Designing a minibinder for UPF0102 protein CHR90_13005

The target is UPF0102 protein CHR90_13005, from Rhodospirillaceae.

Target sequence: MSTRQERGQTAYRRGRFGEGVAVLWLGLKGYRLLGRNLRTPFGEIDLLARRGRWLIAVEVKARGDMATARAAIHPSQRDRLLRALAWLVSRRPDFKDLQPRCDALLIAPGQWPRHVLNAFGDE

Starting binder, an 80-residue miniprotein: SMSDFSWEEFKELIDELFDAIYDKLKEINPDVDEEEFKEFKKYLYEQLDKGPDGKELRKFVRELLGTEENFEEFLEFLEQ

Backbone model:
């Protein structure tokens, strides 16, 4: 039980660090950061970024190892994330012609960040 | 908030990533200049909150890698 509490605290700290790492990694890949921790009626979007025609909402999964981070990608988040992103698009005419996508960025100590494109898409 | 994280914990995780990036750059360009990488690292630390300017970020990486061929190799690695 105490081990579970320690994991929860560690995961929270890694989540805070993970966003900084994710911002740097996306920047290296040529994404322009449009916002962080954006609140919507459907929940919070960790990062919003753009590259070319793609407008991406990125969920940052920072964990103690990569397998755990990958397992944190839950299909149940898909509807919330898509609704949140659609809501943002509806408020910004300049986003109208962009292609929205919901990605994950996986971060674990000792491992390269892993950008999982369309992590919350069909199949 | 900010007081909930130790600076040492944050620095260790980020430094580990920067060490890995340096090793990757040197793998692609064995002549990479360590002092130029230190300037790059300083820039990245300064940009953690705001997000780096992608144009400036890639300018640093191009300078470290020396050639467009090396730069394209690094981009391919990032897209894995």
């Amino acid at each position: 039980m105490s081990t579970r509490q320690e994991r929860g605290q560690t995961a929270y700290r890694r989540g805070r660090f993970g966003e900084g790492v994710a911002v740097l990694w996306l920047g290296l890949k040529g994404y322009r950061l449009l916002g962080r921790n954006l609140r919507t009626p459907f929940g919070e979007i960790d990062l919003l970024a753009r590259r070319g025609r793609w407008l991406i909402a990125v969920e940052v999964k920072a964990r103690g190892d990569m397998a755990t981070a990958r397992a944190a990608i839950h299909p149940s988040q898909r509807d919330r994330l898509l609704r949140a992103l659609a809501w943002l698009v509806s408020r910004r005419p300049d986003f109208k012609d962009l292609q929205p996508r919901c990605d994950a960025l996986l971060i674990a100590p000792g491992q390269w960040p892993r950008h999982v494109l369309n992590a919350f898409g069909d199949e | 908030s900010m007081s909930d994280f130790s600076w040492e914990e944050f620095k260790e995780l980020i430094d580990e990533l920067f060490d890995a990036i340096y090793d990757k750059l040197k793998e692609i360009n064995p002549d990479v200049d360590e002092e130029e990488f230190k300037e790059f690292k300083k820039y990245l630390y300064e940009q953690l909150d705001k997000g780096p300017d992608g144009k400036e970020l890639r300018k640093f990486v191009r300078e470290l890698l020396g050639t467009e061929e090396n730069f394209e190799e690094f981009l391919e690695f990032l897209e894995q």

However plausible they seem, the structures and binding effects described here are computed predictions, not measurements.

Round 1 takes the starting binder as the baseline and makes L78A in helix 4. The modelled interface deteriorates. Leu78 nestles against the target's Trp25, Leu28 and Lys29, whereas alanine only grazes Lys29. A methyl group is probably too small to cover this largely nonpolar patch, and leucine stays.

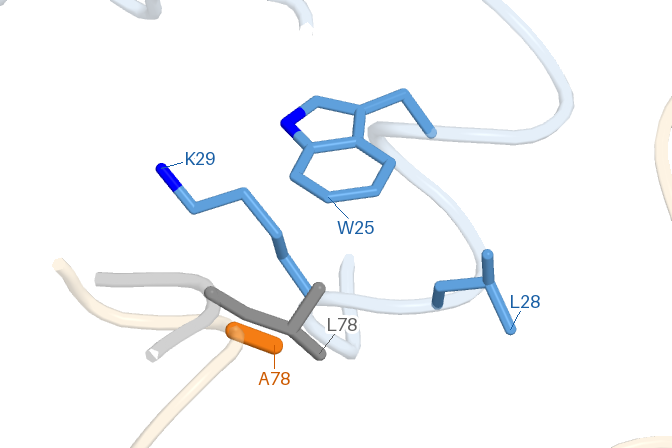
L78A beside target Trp25, Leu28 and Lys29, with the old side chain in gray, the new one in orange and target residues in blue. The close-ups each come from a single predicted structure, whose polar contacts are dashed; the text counts only contacts that most of the models share.

Round 2 tries L78W at the same position, and the edit is predicted to be very harmful. The binder can no longer be placed reliably on the target, so there are no new contacts to read. The rigid indole may be too bulky for the space leucine occupies. The baseline stands.

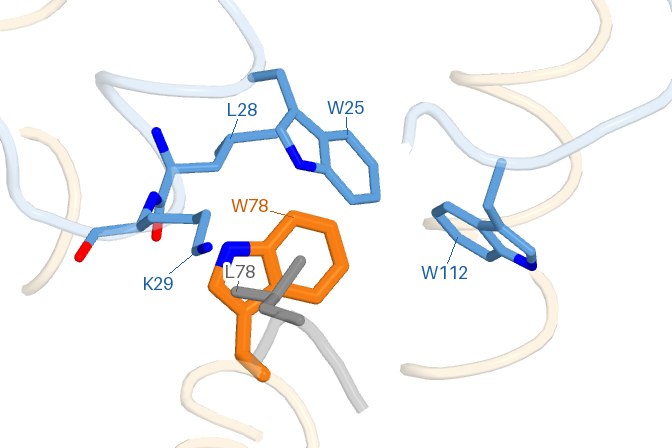
L78W with target Trp25, Leu28, Lys29 and Trp112.

With K24M in helix 1, round 3 sees the modelled interface deteriorate sharply. Lysine and methionine both lie against target Trp112, so the contacts do not explain the loss. Lysine's charge might interact favorably with the aromatic ring, but that is conjecture. The binder keeps Lys24.

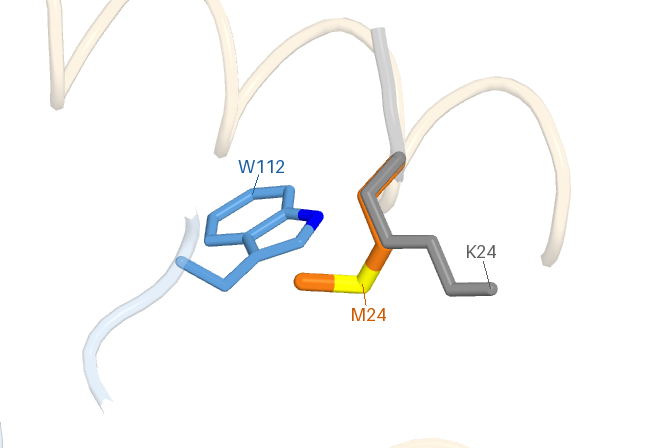
K24M next to target Trp112.

Round 4 combines K24R with L57Y in helix 3, a pair predicted to be strongly harmful. Arginine keeps the positive charge but loses the contact with target Trp112. Leu57 sat against target Gly27 and Leu28, while Tyr57 meets Phe17, Gly20, Val21 and Leu24 in a shifted pose, and binder Leu13 loses target Pro109. The larger ring may push the binder out of register, though either edit could be responsible. Neither is kept.

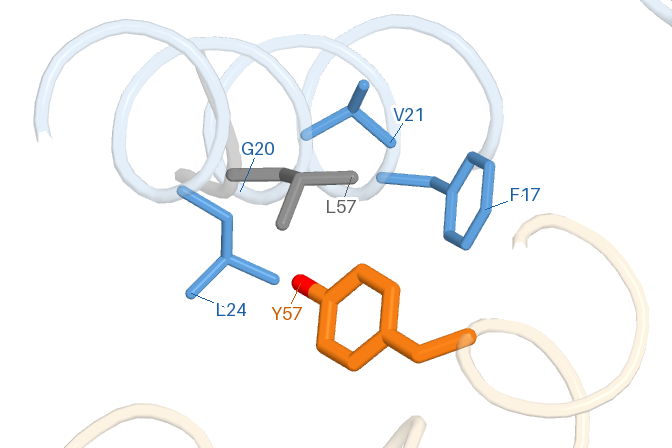
L57Y with target Phe17, Gly20, Val21 and Leu24, the old binder laid onto the new pose.

In round 5, L17Y and F18D change neighbors in helix 1, and the modelled interface deteriorates severely. In the baseline, Leu17 touches target Trp25, Trp112 and Pro113, and Phe18 rests on target Leu24. The variant has no dependable pose and is dropped. Crowding by tyrosine and the cost of placing a charge against a nonpolar surface are both reasonable suspects.

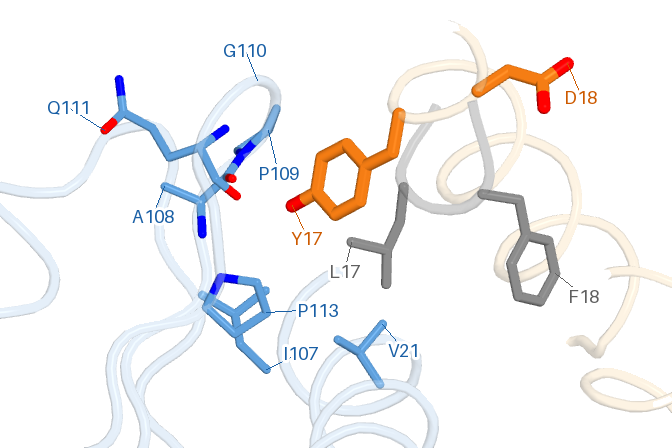
L17Y and F18D laid onto the earlier pose, with target Val21, Ile107, Pro109 and Pro113 among the residues drawn.

Round 6 makes L13Q and A20V, also in helix 1. Together they are predicted to be very harmful, and both are discarded. Leu13 lay against target Pro109, but glutamine only brushes Ala108 and Pro109. Valine retains alanine's contact with target Trp112, while binder Leu48 and Pro52 lose target Leu24. Weaker nonpolar packing at position 13 is a plausible cause, although the edits are not tested separately.

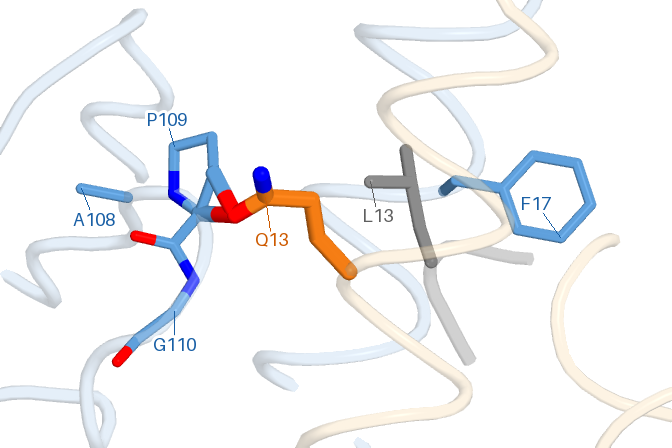
L13Q near target Phe17, Ala108, Pro109 and Gly110.

Round 7 pairs F10V with A20I on that helix, and the modelled interface deteriorates. Binder Phe10 met target Phe17, whereas valine contacts Arg14. Isoleucine extends position 20 from target Trp112 to Gly110 and Gln111 as well, but binder Leu17 loses Trp112. The lost aromatic pairing may outweigh the added reach. The baseline is unchanged.

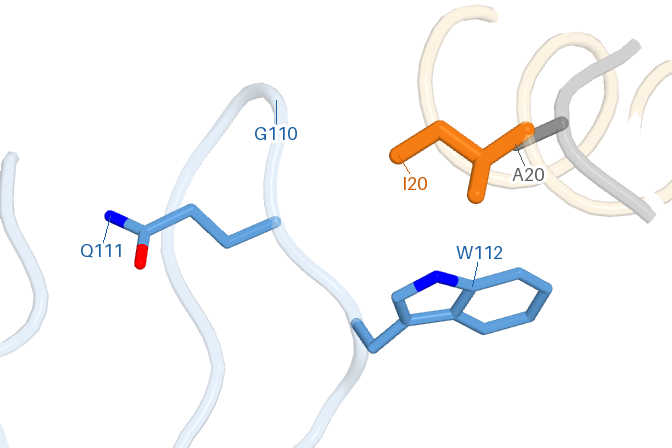
A20I beside target Gly110, Gln111 and Trp112.

Round 8 brings L17E in helix 1 and D49Y in helix 2, a combination predicted to be highly harmful. Glutamate gives up leucine's packing against target Trp25, Trp112 and Pro113 and merely skims Phe17 and Val21. Position 49 loses its backbone hydrogen bond to target Arg36, and the pose shifts. A carboxylate probably suits leucine's hydrophobic site poorly, though the tyrosine may contribute. Both are set aside.

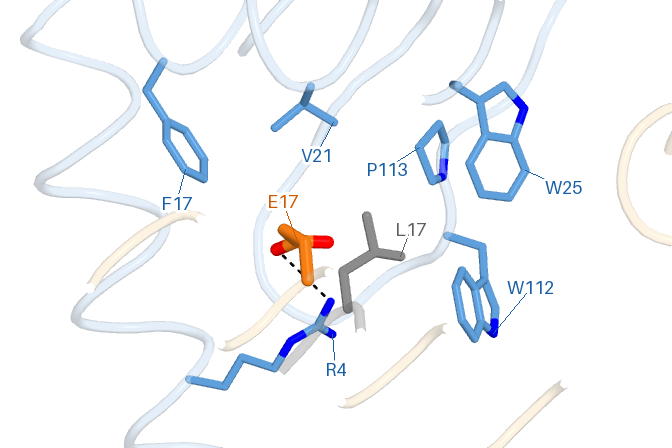
L17E with target Arg4, Phe17, Val21, Trp25, Trp112 and Pro113.

Round 9 places E8K and A20M in helix 1, and the modelled interface improves. Position 8 makes no consistent target contact before or after. Where alanine reached only target Trp112, methionine lies along Gly110, Gln111 and Trp112. Its long, flexible side chain probably fits this loop well, but a contribution from the charge reversal cannot be excluded. Both edits enter the baseline.

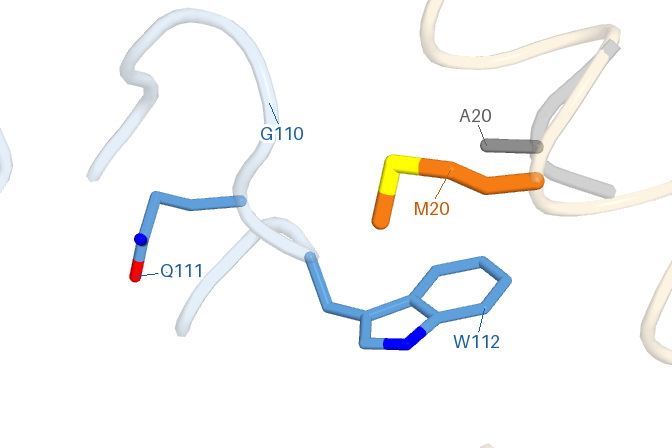
A20M beside target Gly110, Gln111 and Trp112.

L78Q, the edit in round 10, is predicted to be harmful. Glutamine still reaches target Trp25, Leu28 and Lys29, yet the pose moves, and binder Leu13 and Leu48 lose target Ile107 and Leu24, respectively. Reaching this patch seems insufficient when the side chain ends in a polar amide. Leu78 remains.

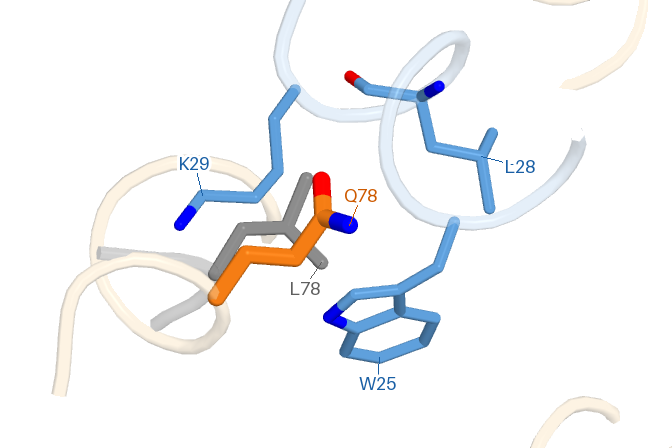
L78Q with target Trp25, Leu28 and Lys29.

In round 11, E9Y in helix 1 accompanies F77A in helix 4, and the modelled interface deteriorates. Neither residue at position 9 engages the target steadily. Ala77 loses phenylalanine's contact with target Trp112, and binder Leu17 and Met20 lose that tryptophan too, although Leu78 picks it up. This suggests that Phe77 helps organize the packing around the indole, with the caveat that E9Y came along. The pair is rejected.

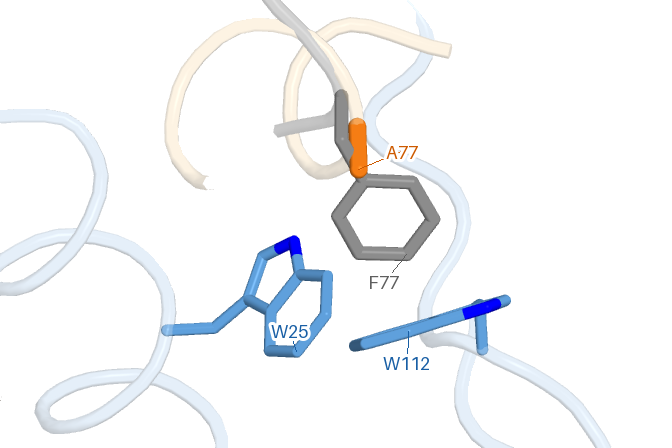
F77A near target Trp25 and Trp112.

Round 12 introduces K50F in helix 2 and G54S in helix 3, which are predicted to be harmless but bring no clear benefit. Position 50 stays at the fringe of target Leu33 and Arg36. Ser54 sits more closely on target Gly27 than glycine did and hydrogen-bonds to its backbone. Such a bond may only repay the cost of displacing water. Neither edit is carried forward.

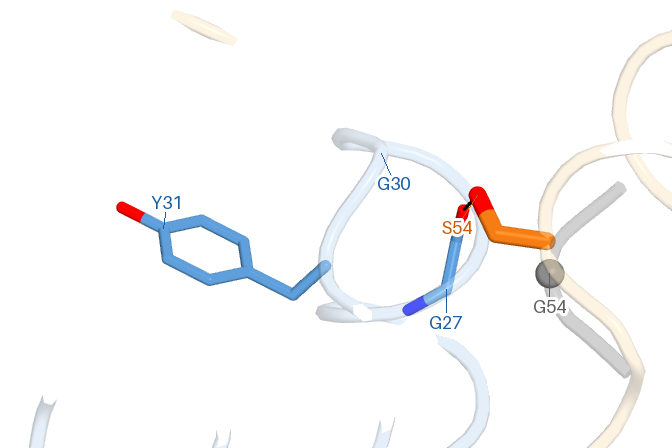
G54S with target Gly27, Gly30 and Tyr31.

Round 13 tests M20Y with D49Q, and the modelled interface deteriorates steeply. Tyrosine covers the same target loop as methionine and adds a hydrogen bond to the Gly110 backbone. Gln49 makes backbone hydrogen bonds to target Arg16 and Arg36 but lacks aspartate's salt bridge to Arg16. Losing the charge pair, or accommodating a stiff ring at position 20, could explain the result. Met20 and Asp49 stay in the binder.

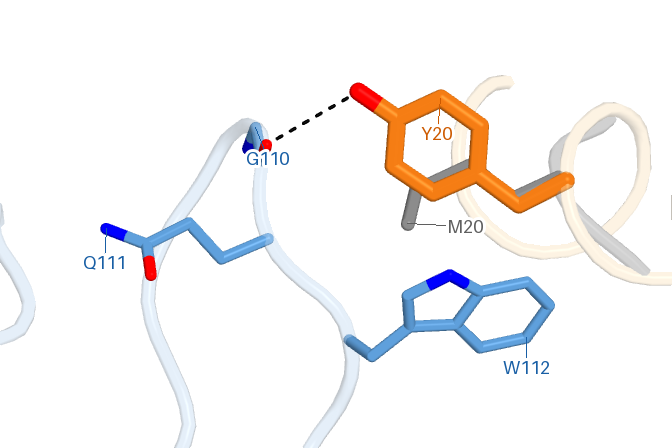
M20Y beside target Gly110, Gln111 and Trp112.

Round 14 makes W7E near the start of helix 1, and it is predicted to be helpful. Tryptophan leaned on target Phe17. Glutamate keeps that contact, adds Gly15 and hydrogen-bonds to the backbone of Arg16 and Phe17. These target residues lead into a helix, where exposed backbone NH groups would plausibly welcome a carboxylate. Binder Lys11 and Ile14 also gain contact with target Phe17. Despite some losses elsewhere, including binder Asp49's bond to target Arg36, W7E joins the baseline.

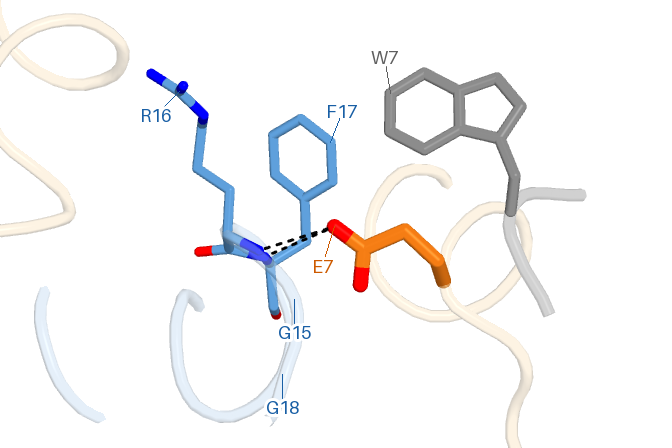
W7E with target Gly15, Arg16, Phe17 and Gly18.

One helical turn along, round 15 tries K11Y, and the modelled interface deteriorates. Lysine lay against target Phe17, but tyrosine finds no lasting partner, and binder Ile14 loses target Phe17 and Gly20. Lysine's flexible hydrocarbon stem may fit where a rigid ring cannot. Lys11 is retained.

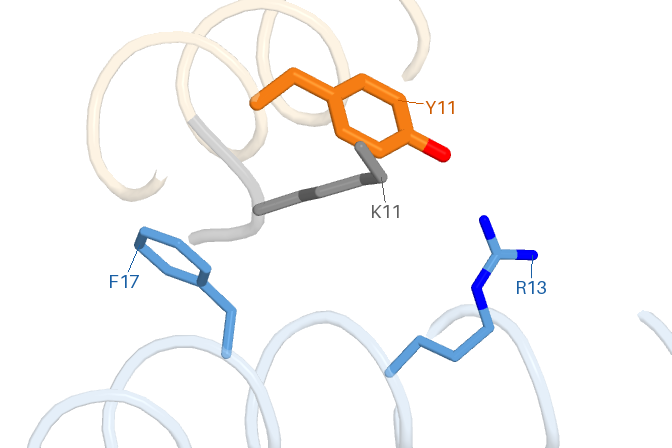
K11Y near target Arg13 and Phe17.

The edit in round 16 is L78K, predicted to be severely harmful. The binder adopts a different pose, in which lysine has left target Trp25, Leu28 and Lys29 and only glances off Leu117. A charge is probably poorly tolerated on the patch leucine covered. The baseline holds.

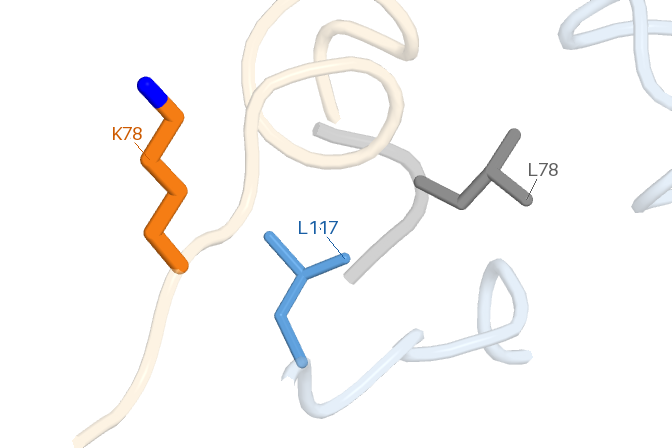
L78K with target Leu117, the old binder laid onto the new pose.

Round 17 puts M2Y and S3Y in the binder's N-terminal loop, and the modelled interface is about as good as before. Position 2 loses its faint target contacts, while position 3 trades a light touch on target Ala62 and Arg63 for packing against Arg13. This end of the chain may be too mobile for the exchange to matter. The edits are not adopted.

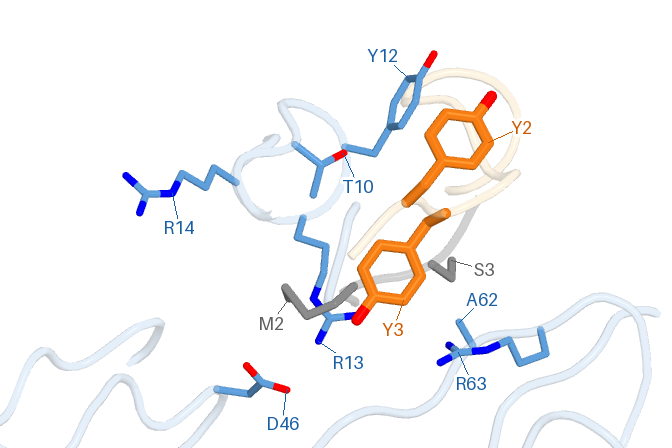
M2Y and S3Y with target residues including Arg13, Asp46, Ala62 and Arg63.

Round 18 combines P52F, in the loop after helix 2, with L78F, and the pair is predicted to be harmful. Proline scarcely reached target Val23 and Gly27. Phe52 rests on both, as well as Leu24, and forms a backbone-to-backbone hydrogen bond with target Leu33. Phe78 keeps target Trp25 and Leu28 but loses Lys29, and binder Leu48 loses target Leu24. A poorer fit at position 78 or the loss of proline's rigidity may outweigh the gains. Both edits are dropped.

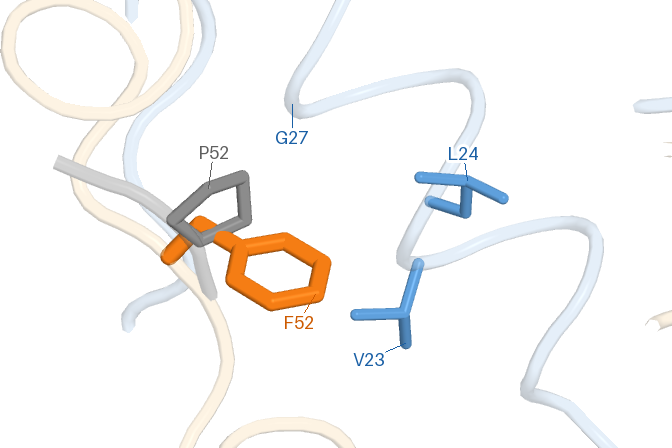
P52F beside target Val23, Leu24 and Gly27.

Round 19 makes L44F and L48V in helix 2, and the modelled interface improves. Phe44 keeps leucine's contact with target Leu24 and adds Gly20. The smaller Val48 withdraws from those residues while retaining target Phe17 and the backbone hydrogen bond to Arg36. Binder Ile14 gains target Val21, and binder Leu17 and Ile21 gain target Leu24, although Leu57 loses target Leu28. Growing one side chain while trimming its neighbor may let the helices settle more snugly, so the credit belongs to the pair. Both are kept.

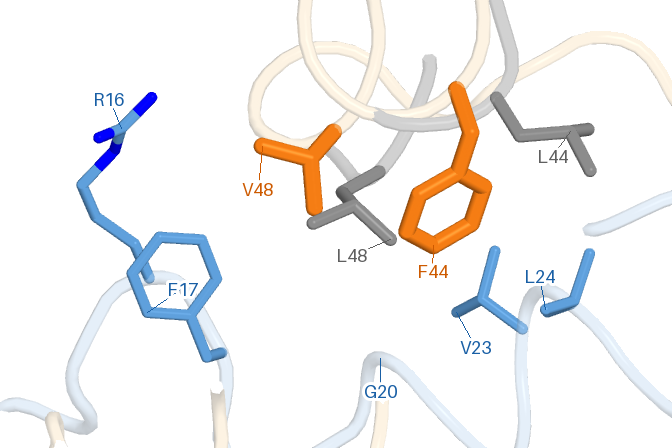
L44F and L48V with target Arg16, Phe17, Gly20, Val23 and Leu24.

The best design overall carries W7E, E8K, A20M, L44F and L48V. Its interface is modelled with confidence and is predicted to be far better than that of the starting binder.

Final sequence: SMSDFSEKEFKELIDELFDMIYDKLKEINPDVDEEEFKEFKKYFYEQVDKGPDGKELRKFVRELLGTEENFEEFLEFLEQ

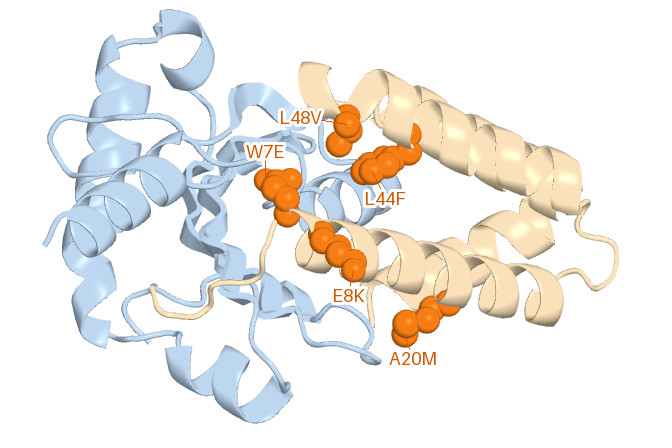
The final complex, with the target in pale blue, the binder in pale orange and side chains that differ from the start as orange spheres.

Against this target, the predictions favor a fitted nonpolar surface along the helix running from Gly20 to Lys29. Binder Ile14, Leu17, Phe18, Ile21, Phe44, Leu57 and Leu78 supply most of it, with a small Val48 beside the larger Phe44. The evidence is clearest at position 78, where a medium-sized aliphatic leucine outperforms smaller, bulkier, polar and charged replacements. The target loop from Pro109 to Pro113 is met by binder Leu13, Leu17, Met20, Ile21, Lys24 and Phe77. Here the predictions favor lysine at 24 and, on the evidence of paired edits, a flexible hydrophobic chain at 20 and an aromatic ring at 77.

Around target Phe17, they favor glutamate at binder position 7 to bond with the backbone, lysine at 11 and probably phenylalanine at 10. Acidic side chains also meet the target's arginines, with binder Asp49 pairing with Arg16 and Glu79, which no round tests, with Arg51. The predictions argue against putting polar or charged groups into the hydrophobic core, and against adding aromatic bulk simply to gain contacts, since a variant can pick up new contacts and still be modelled as the poorer binder.